# Mutating a minibinder against a DUF3291 protein

The starting design, a 64-residue minibinder, lays its first strand alongside a strand of its target, a DUF3291 domain-containing protein from Actinomycetes. Every structure and binding effect described here is computed, not measured.

Target: MPGPVDPLDGPVVVSVTELLADHRRDLPGVVLKGLRMRMGWYAMPGAVGLWLWSLPAKGIGGSISVWASEDDLQRFVGLPHHVDIMKRYGTRSTVRSTKWCADKFEPNLVIERARIWITGRPT

Starting binder: MEKLILVEFTPIDGGEKVKIKVYDENGKKILVVEIIKYKKNSKEKEEEIIKAALKLVKEYMKEN

Binder I5 and V7 form backbone hydrogen bonds with target S54 and L52, while binder L4, L6 and F9 cover nearby hydrophobic side chains. Binder E16 and E46 form salt bridges with target R38. Each round mutates the parent, the best binder so far.

## Round 1: M1→Y, T10→I, G27→T

Problem: What do the loop mutations M1→Y and G27→T achieve with T10→I in the first strand?

Solution: Predicted affinity rises, and all three carry forward. Binder Y1 hydrogen-bonds to target R121, where methionine had no lasting contact; I10 and T27 have no stable partners. The pose shifts and binder E25 gains a salt bridge with target R115, so no single mutation can be credited.

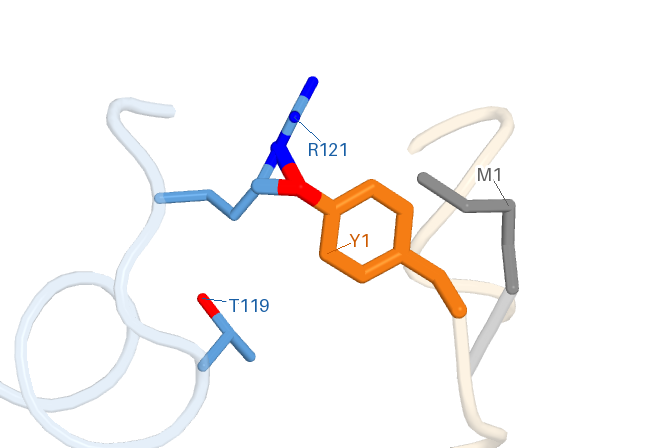
M1→Y near target T119 and R121, with the old side chain gray, the new one orange and target residues blue. Here and below, any dashes link polar atoms that lie close in one sampled model; the text goes by what most predictions agree on, which may be fewer bonds.

## Round 2: L6→E, F9→Q

Problem: How does the first strand take the polar mutations L6→E and F9→Q?

Solution: Predicted binding is about unchanged, and the parent stays. Binder E6 gives up target W51 but pairs with target R115. Binder Q9 loses target L52 while hydrogen-bonding to target R38, Y42 and L50. These gains may offset the lost hydrophobic contact and the broken salt bridges of binder E16 and E25.

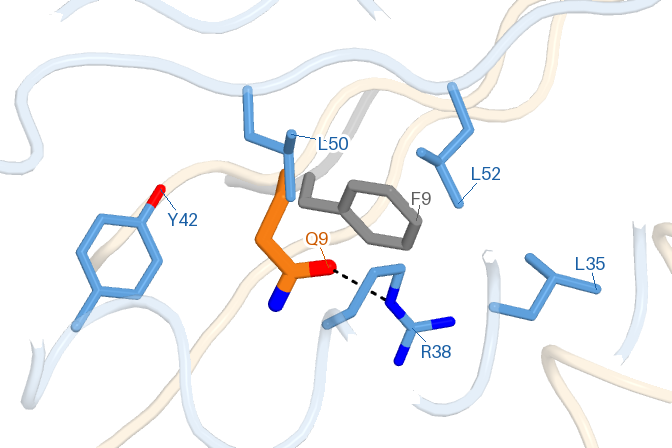
F9→Q among target L35, R38, Y42, L50 and L52.

## Round 3: K28→A, N41→D, L54→V

Problem: What follows from K28→A and N41→D in loops, plus L54→V in the helix?

Solution: The variant underperforms in silico and is dropped. Binder L54 reaches target P28, V31 and L32, but the shorter valine keeps only L32. Binder A28 loses lysine's contact with target T123, and position 41 remains unengaged. Reduced surface coverage is a plausible cause.

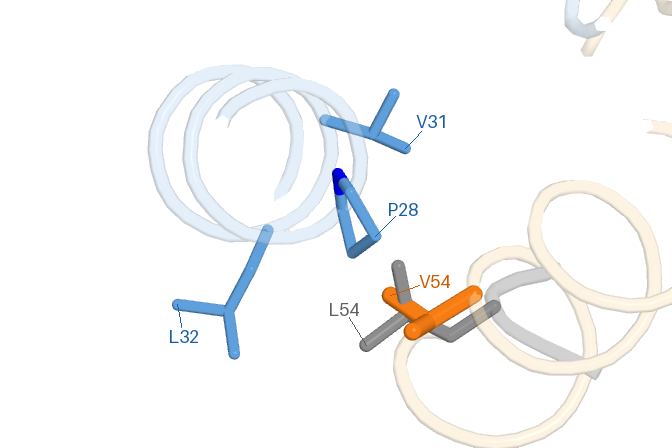
L54→V beside target P28, V31 and L32.

## Round 4: Y1→R, K3→R, Y60→W

Problem: How do Y1→R and K3→R at the N-terminus fare with Y60→W in the helix?

Solution: Predicted affinity falls sharply, so the parent stands. Binder R1 loses tyrosine's hydrogen bond to target R121. Binder R3 only grazes the target, as lysine did, and W60 still rests against target P56. Extra positive charge near target arginines may hurt, but the contacts hardly explain so large a fall.

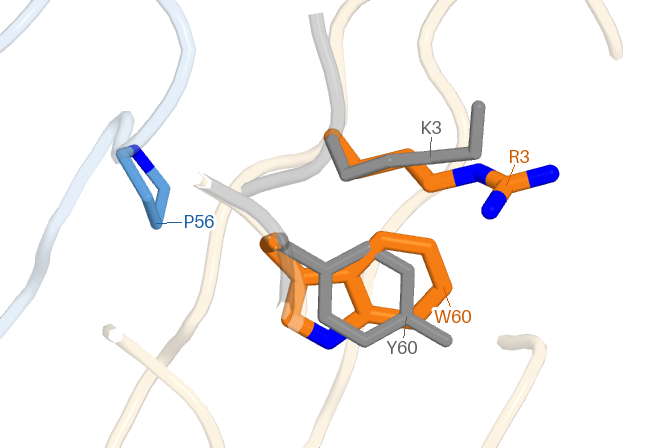
K3→R and Y60→W, shown with target P56.

## Round 5: E2→G, V7→I, K62→A

Problem: What happens with E2→G in the opening loop, V7→I in the first strand and K62→A in the helix?

Solution: This binder is predicted to bind more weakly and is set aside. Glycine removes binder E2's contact with target K58, and with it a complementary charge. Binder I7 preserves the backbone bond to target L52, and position 62 has no regular partner either way. That makes E2→G a suspect, though an unproven one.

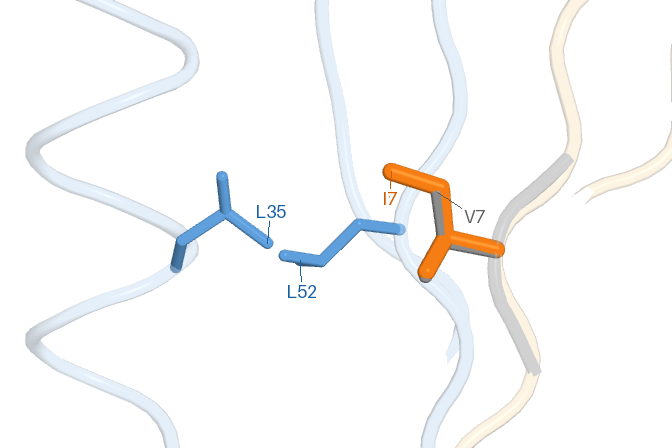
V7→I near target L35 and L52.

## Round 6: G15→M, Y38→D

Problem: What comes of G15→M in the second strand and Y38→D in a loop?

Solution: Predicted binding is much weaker, and neither is kept. Neither new side chain holds the target, and binder Y38 only brushed target R38. Yet the pose shifts, and binder I50 and L54 lose target L32 and P28 respectively. The effect may be indirect, since glycine allows backbone shapes that other residues resist.

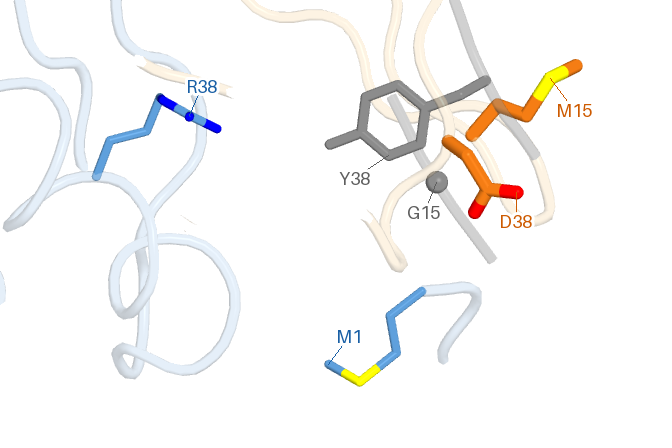
Y38→D and G15→M, shown with target M1 and R38.

## Round 7: G15→T, N41→F

Problem: How does G15→T in the second strand perform with N41→F in a loop?

Solution: It underperforms the parent in silico by a wide margin and is discarded. Binder F41 gains a contact with target M39 that asparagine lacked. T15 stays unengaged, but its neighbor, binder E16, loses the salt bridge to target R38. Both replacements of G15 accompany large losses, suggesting a structural role for glycine.

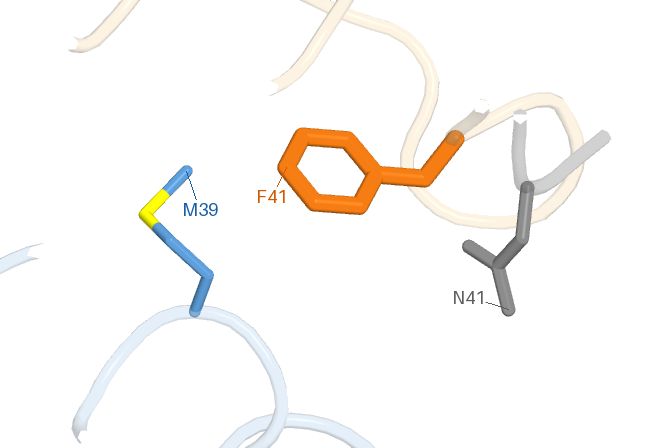
N41→F near target M39, with the old binder laid onto the new pose.

## Round 8: Y1→F, Y23→H, N41→L

Problem: What is the effect of Y1→F and N41→L in loops, with Y23→H in the second strand?

Solution: Predicted affinity holds level, leaving the parent in place. Binder F1, lacking tyrosine's hydroxyl, lets go of target R121. Binder H23 hydrogen-bonds to target R115, where tyrosine lay against it, and L41 newly touches target M39 and Y42. Gains and losses may cancel, or these contacts may matter little.

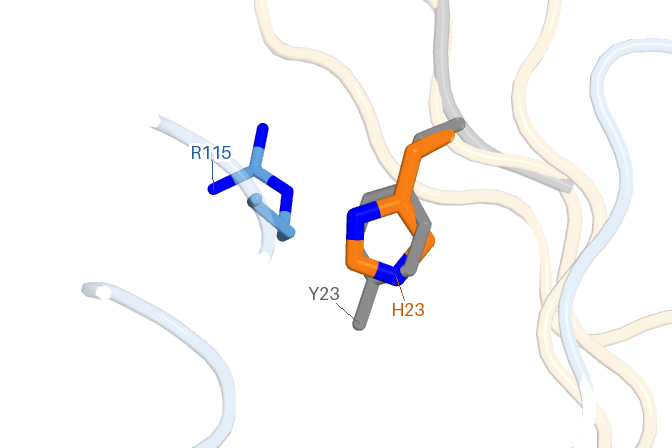
Y23→H beside target R115.

## Round 9: L6→M, L54→F

Problem: How do L6→M in the first strand and L54→F in the helix change things?

Solution: Predicted binding is weaker, and the parent is retained. Binder M6 adds target W53 and I64 to leucine's W51 and I111, while F54 keeps target P28, V31 and L32. However, binder E46 loses target M39 and binder I50 loses target L35. Broader contact in one place may unseat the helix in another.

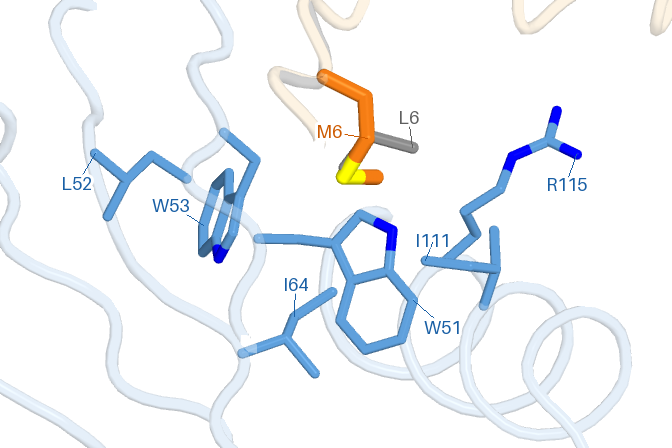
L6→M among target W51, L52, W53, I64, I111 and R115.

## Round 10: Y60→S, M61→S

Problem: What do Y60→S and M61→S do at the end of the helix?

Solution: Predicted affinity falls, so both are dropped. Each serine still touches target P56, but binder M61's contacts with target L27 and P28 disappear, as does its backbone hydrogen bond to target R24. Binder V57 and K58 also lose contacts. Serine is probably too small and polar to cover this hydrophobic patch.

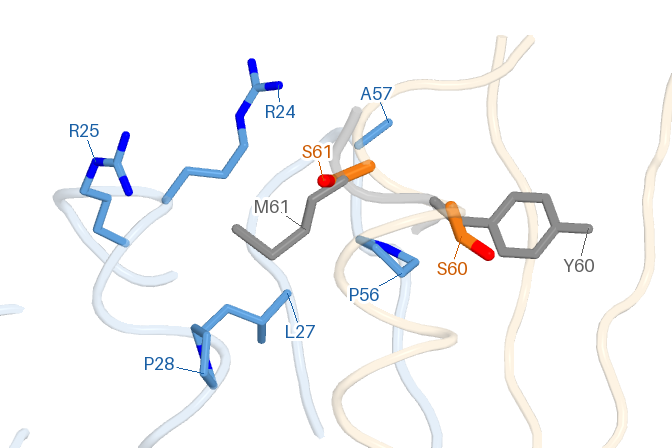
M61→S and Y60→S near target R24, L27, P28 and P56.

## Round 11: E16→S, L54→Y

Problem: Where do E16→S in the second strand and L54→Y in the helix lead?

Solution: The variant matches the parent in silico without replacing it. Binder S16 exchanges glutamate's bonds with target R38 and Y42 for a hydrogen bond to target W41. Binder Y54 keeps target P28 and L32 but loses V31. New contacts from binder F9 and P11 to target W41 may compensate.

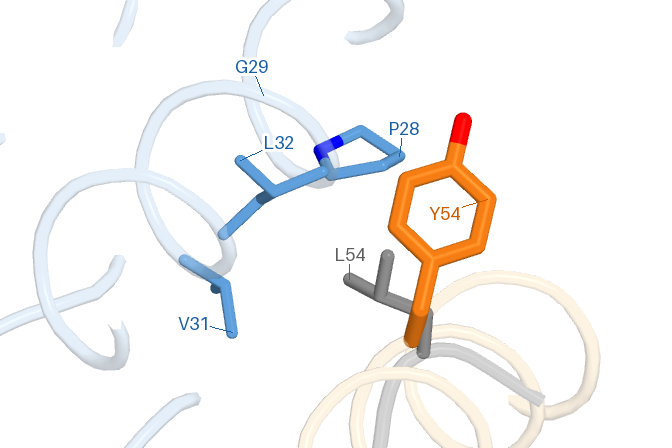
L54→Y beside target P28, G29, V31 and L32.

## Round 12: L4→V, E16→W

Problem: How do L4→V in the first strand and E16→W in the second fare?

Solution: The design is predicted to bind more weakly and is not adopted. Binder V4 retains target L55 but no longer reaches W53 or R115. Binder W16 lies against target W41 and Y42, without glutamate's salt bridge or hydrogen bond. Since E16→S was tolerated, the shortened residue 4 or tryptophan's bulk may matter more than the lost charge.

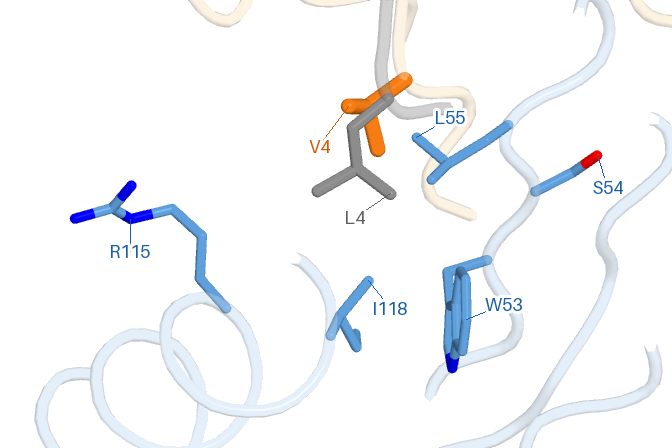
L4→V near target W53, S54, L55, R115 and I118.

## Round 13: V7→I, T27→G

Problem: What results from V7→I in the first strand with the loop reversion T27→G?

Solution: The pair outperforms the parent in silico and carries forward. Binder I7 keeps the backbone bond to target L52 and adds side-chain contact there, plausibly through its extra carbon. Binder G27 skims target R115, while binder E25 loses its salt bridge to it. V7→I also appeared in round 5's loss, so its value may depend on its companions.

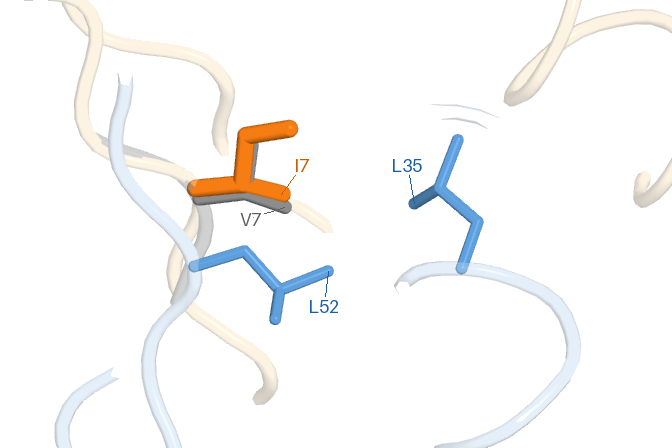
V7→I beside target L35 and L52.

## Round 14: P11→Y, E46→Q

Problem: What happens with P11→Y in the first strand and E46→Q in the helix?

Solution: Predicted affinity falls steeply, and the parent stays. Binder Y11 meets target Y42 instead of proline's partners, target M1 and P2. Neutral Q46 cannot keep the salt bridge to target R38, and the pose shifts. Losing either the charge or proline's backbone constraint could be responsible.

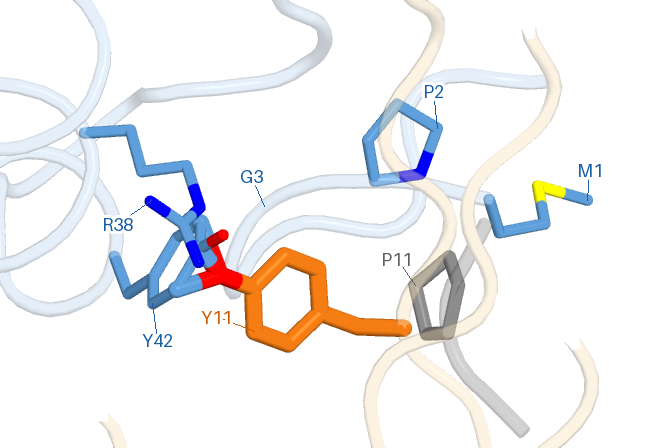
P11→Y with target M1, P2, G3, R38 and Y42.

## Round 15: Y1→S, K62→A

Problem: What do Y1→S at the N-terminus and K62→A in the helix bring?

Solution: This variant is predicted to bind more tightly and becomes the parent. Binder Y1 has no lasting contact in the preceding design, and neither does S1. Alanine removes binder K62's faint contact with target R24. Less positive charge near that arginine might help, but K62→A was also in round 5's loss, and the contacts leave the gain unexplained.

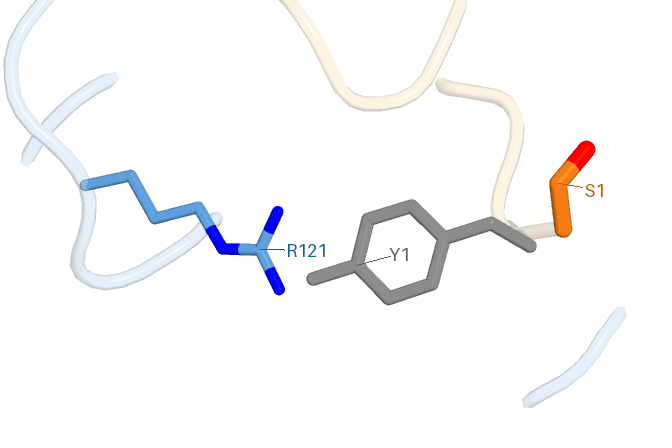
Y1→S near target R121.

## Round 16: P11→F, M61→E

Problem: How does the binder respond to P11→F in the first strand and M61→E in the helix?

Solution: Predicted binding is far weaker, and both are rejected. No reliable pose emerges, so the new contacts are unknown. In the parent, binder P11 grazes target Y42 and M61 covers target R24, L27, P28 and P56. Glutamate probably suits that largely nonpolar patch poorly, and an aromatic at position 11 again accompanies a large loss.

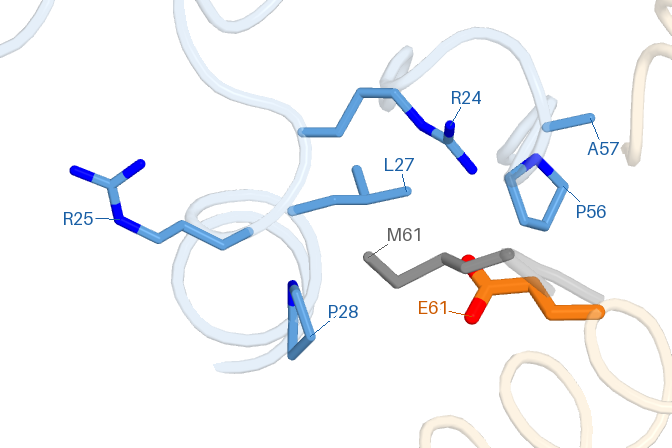
M61→E near target R24, L27, P28 and P56, with the variant laid onto the earlier design's pose.

## The resulting design

The overall best comes from round 15 and carries M1→S, V7→I, T10→I and K62→A. It far outperforms the start in silico, with a confidently modelled interface.

Final binder: SEKLILIEFIPIDGGEKVKIKVYDENGKKILVVEIIKYKKNSKEKEEEIIKAALKLVKEYMAEN

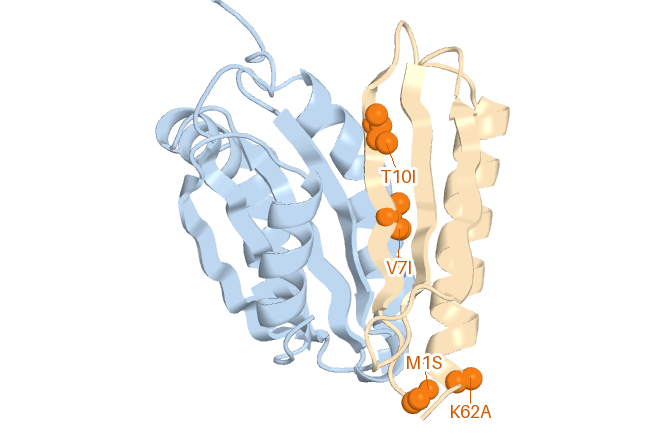
The final complex, with the target pale blue, the binder pale orange and side chains that differ from the start as orange spheres.

## What this target wants

The predictions favor a binder strand paired through I5 and I7 with target S54 and L52. Around it, binder L4 covers target W53 and L55, L6 meets target W51 and I111, and F9 fills in by target L35 and L52. Polar residues at binder positions 6 and 9 merely break even when they find new partners.

On the binder helix, the models favor hydrophobic I50, L54, V57, Y60 and M61 against target L27, P28, V31, L32 and P56. Acidic binder residues complement the target's basic ones: E2 faces target K58, while E46 and the more replaceable E16 face target R38.

The predictions disfavor replacing binder G15, putting aromatics at position 11, adding arginines at the N-terminus, shortening L4 or L54, and making M61 polar. Each lesson is an inference from combined mutations, and added contacts alone do not ensure stronger predicted binding.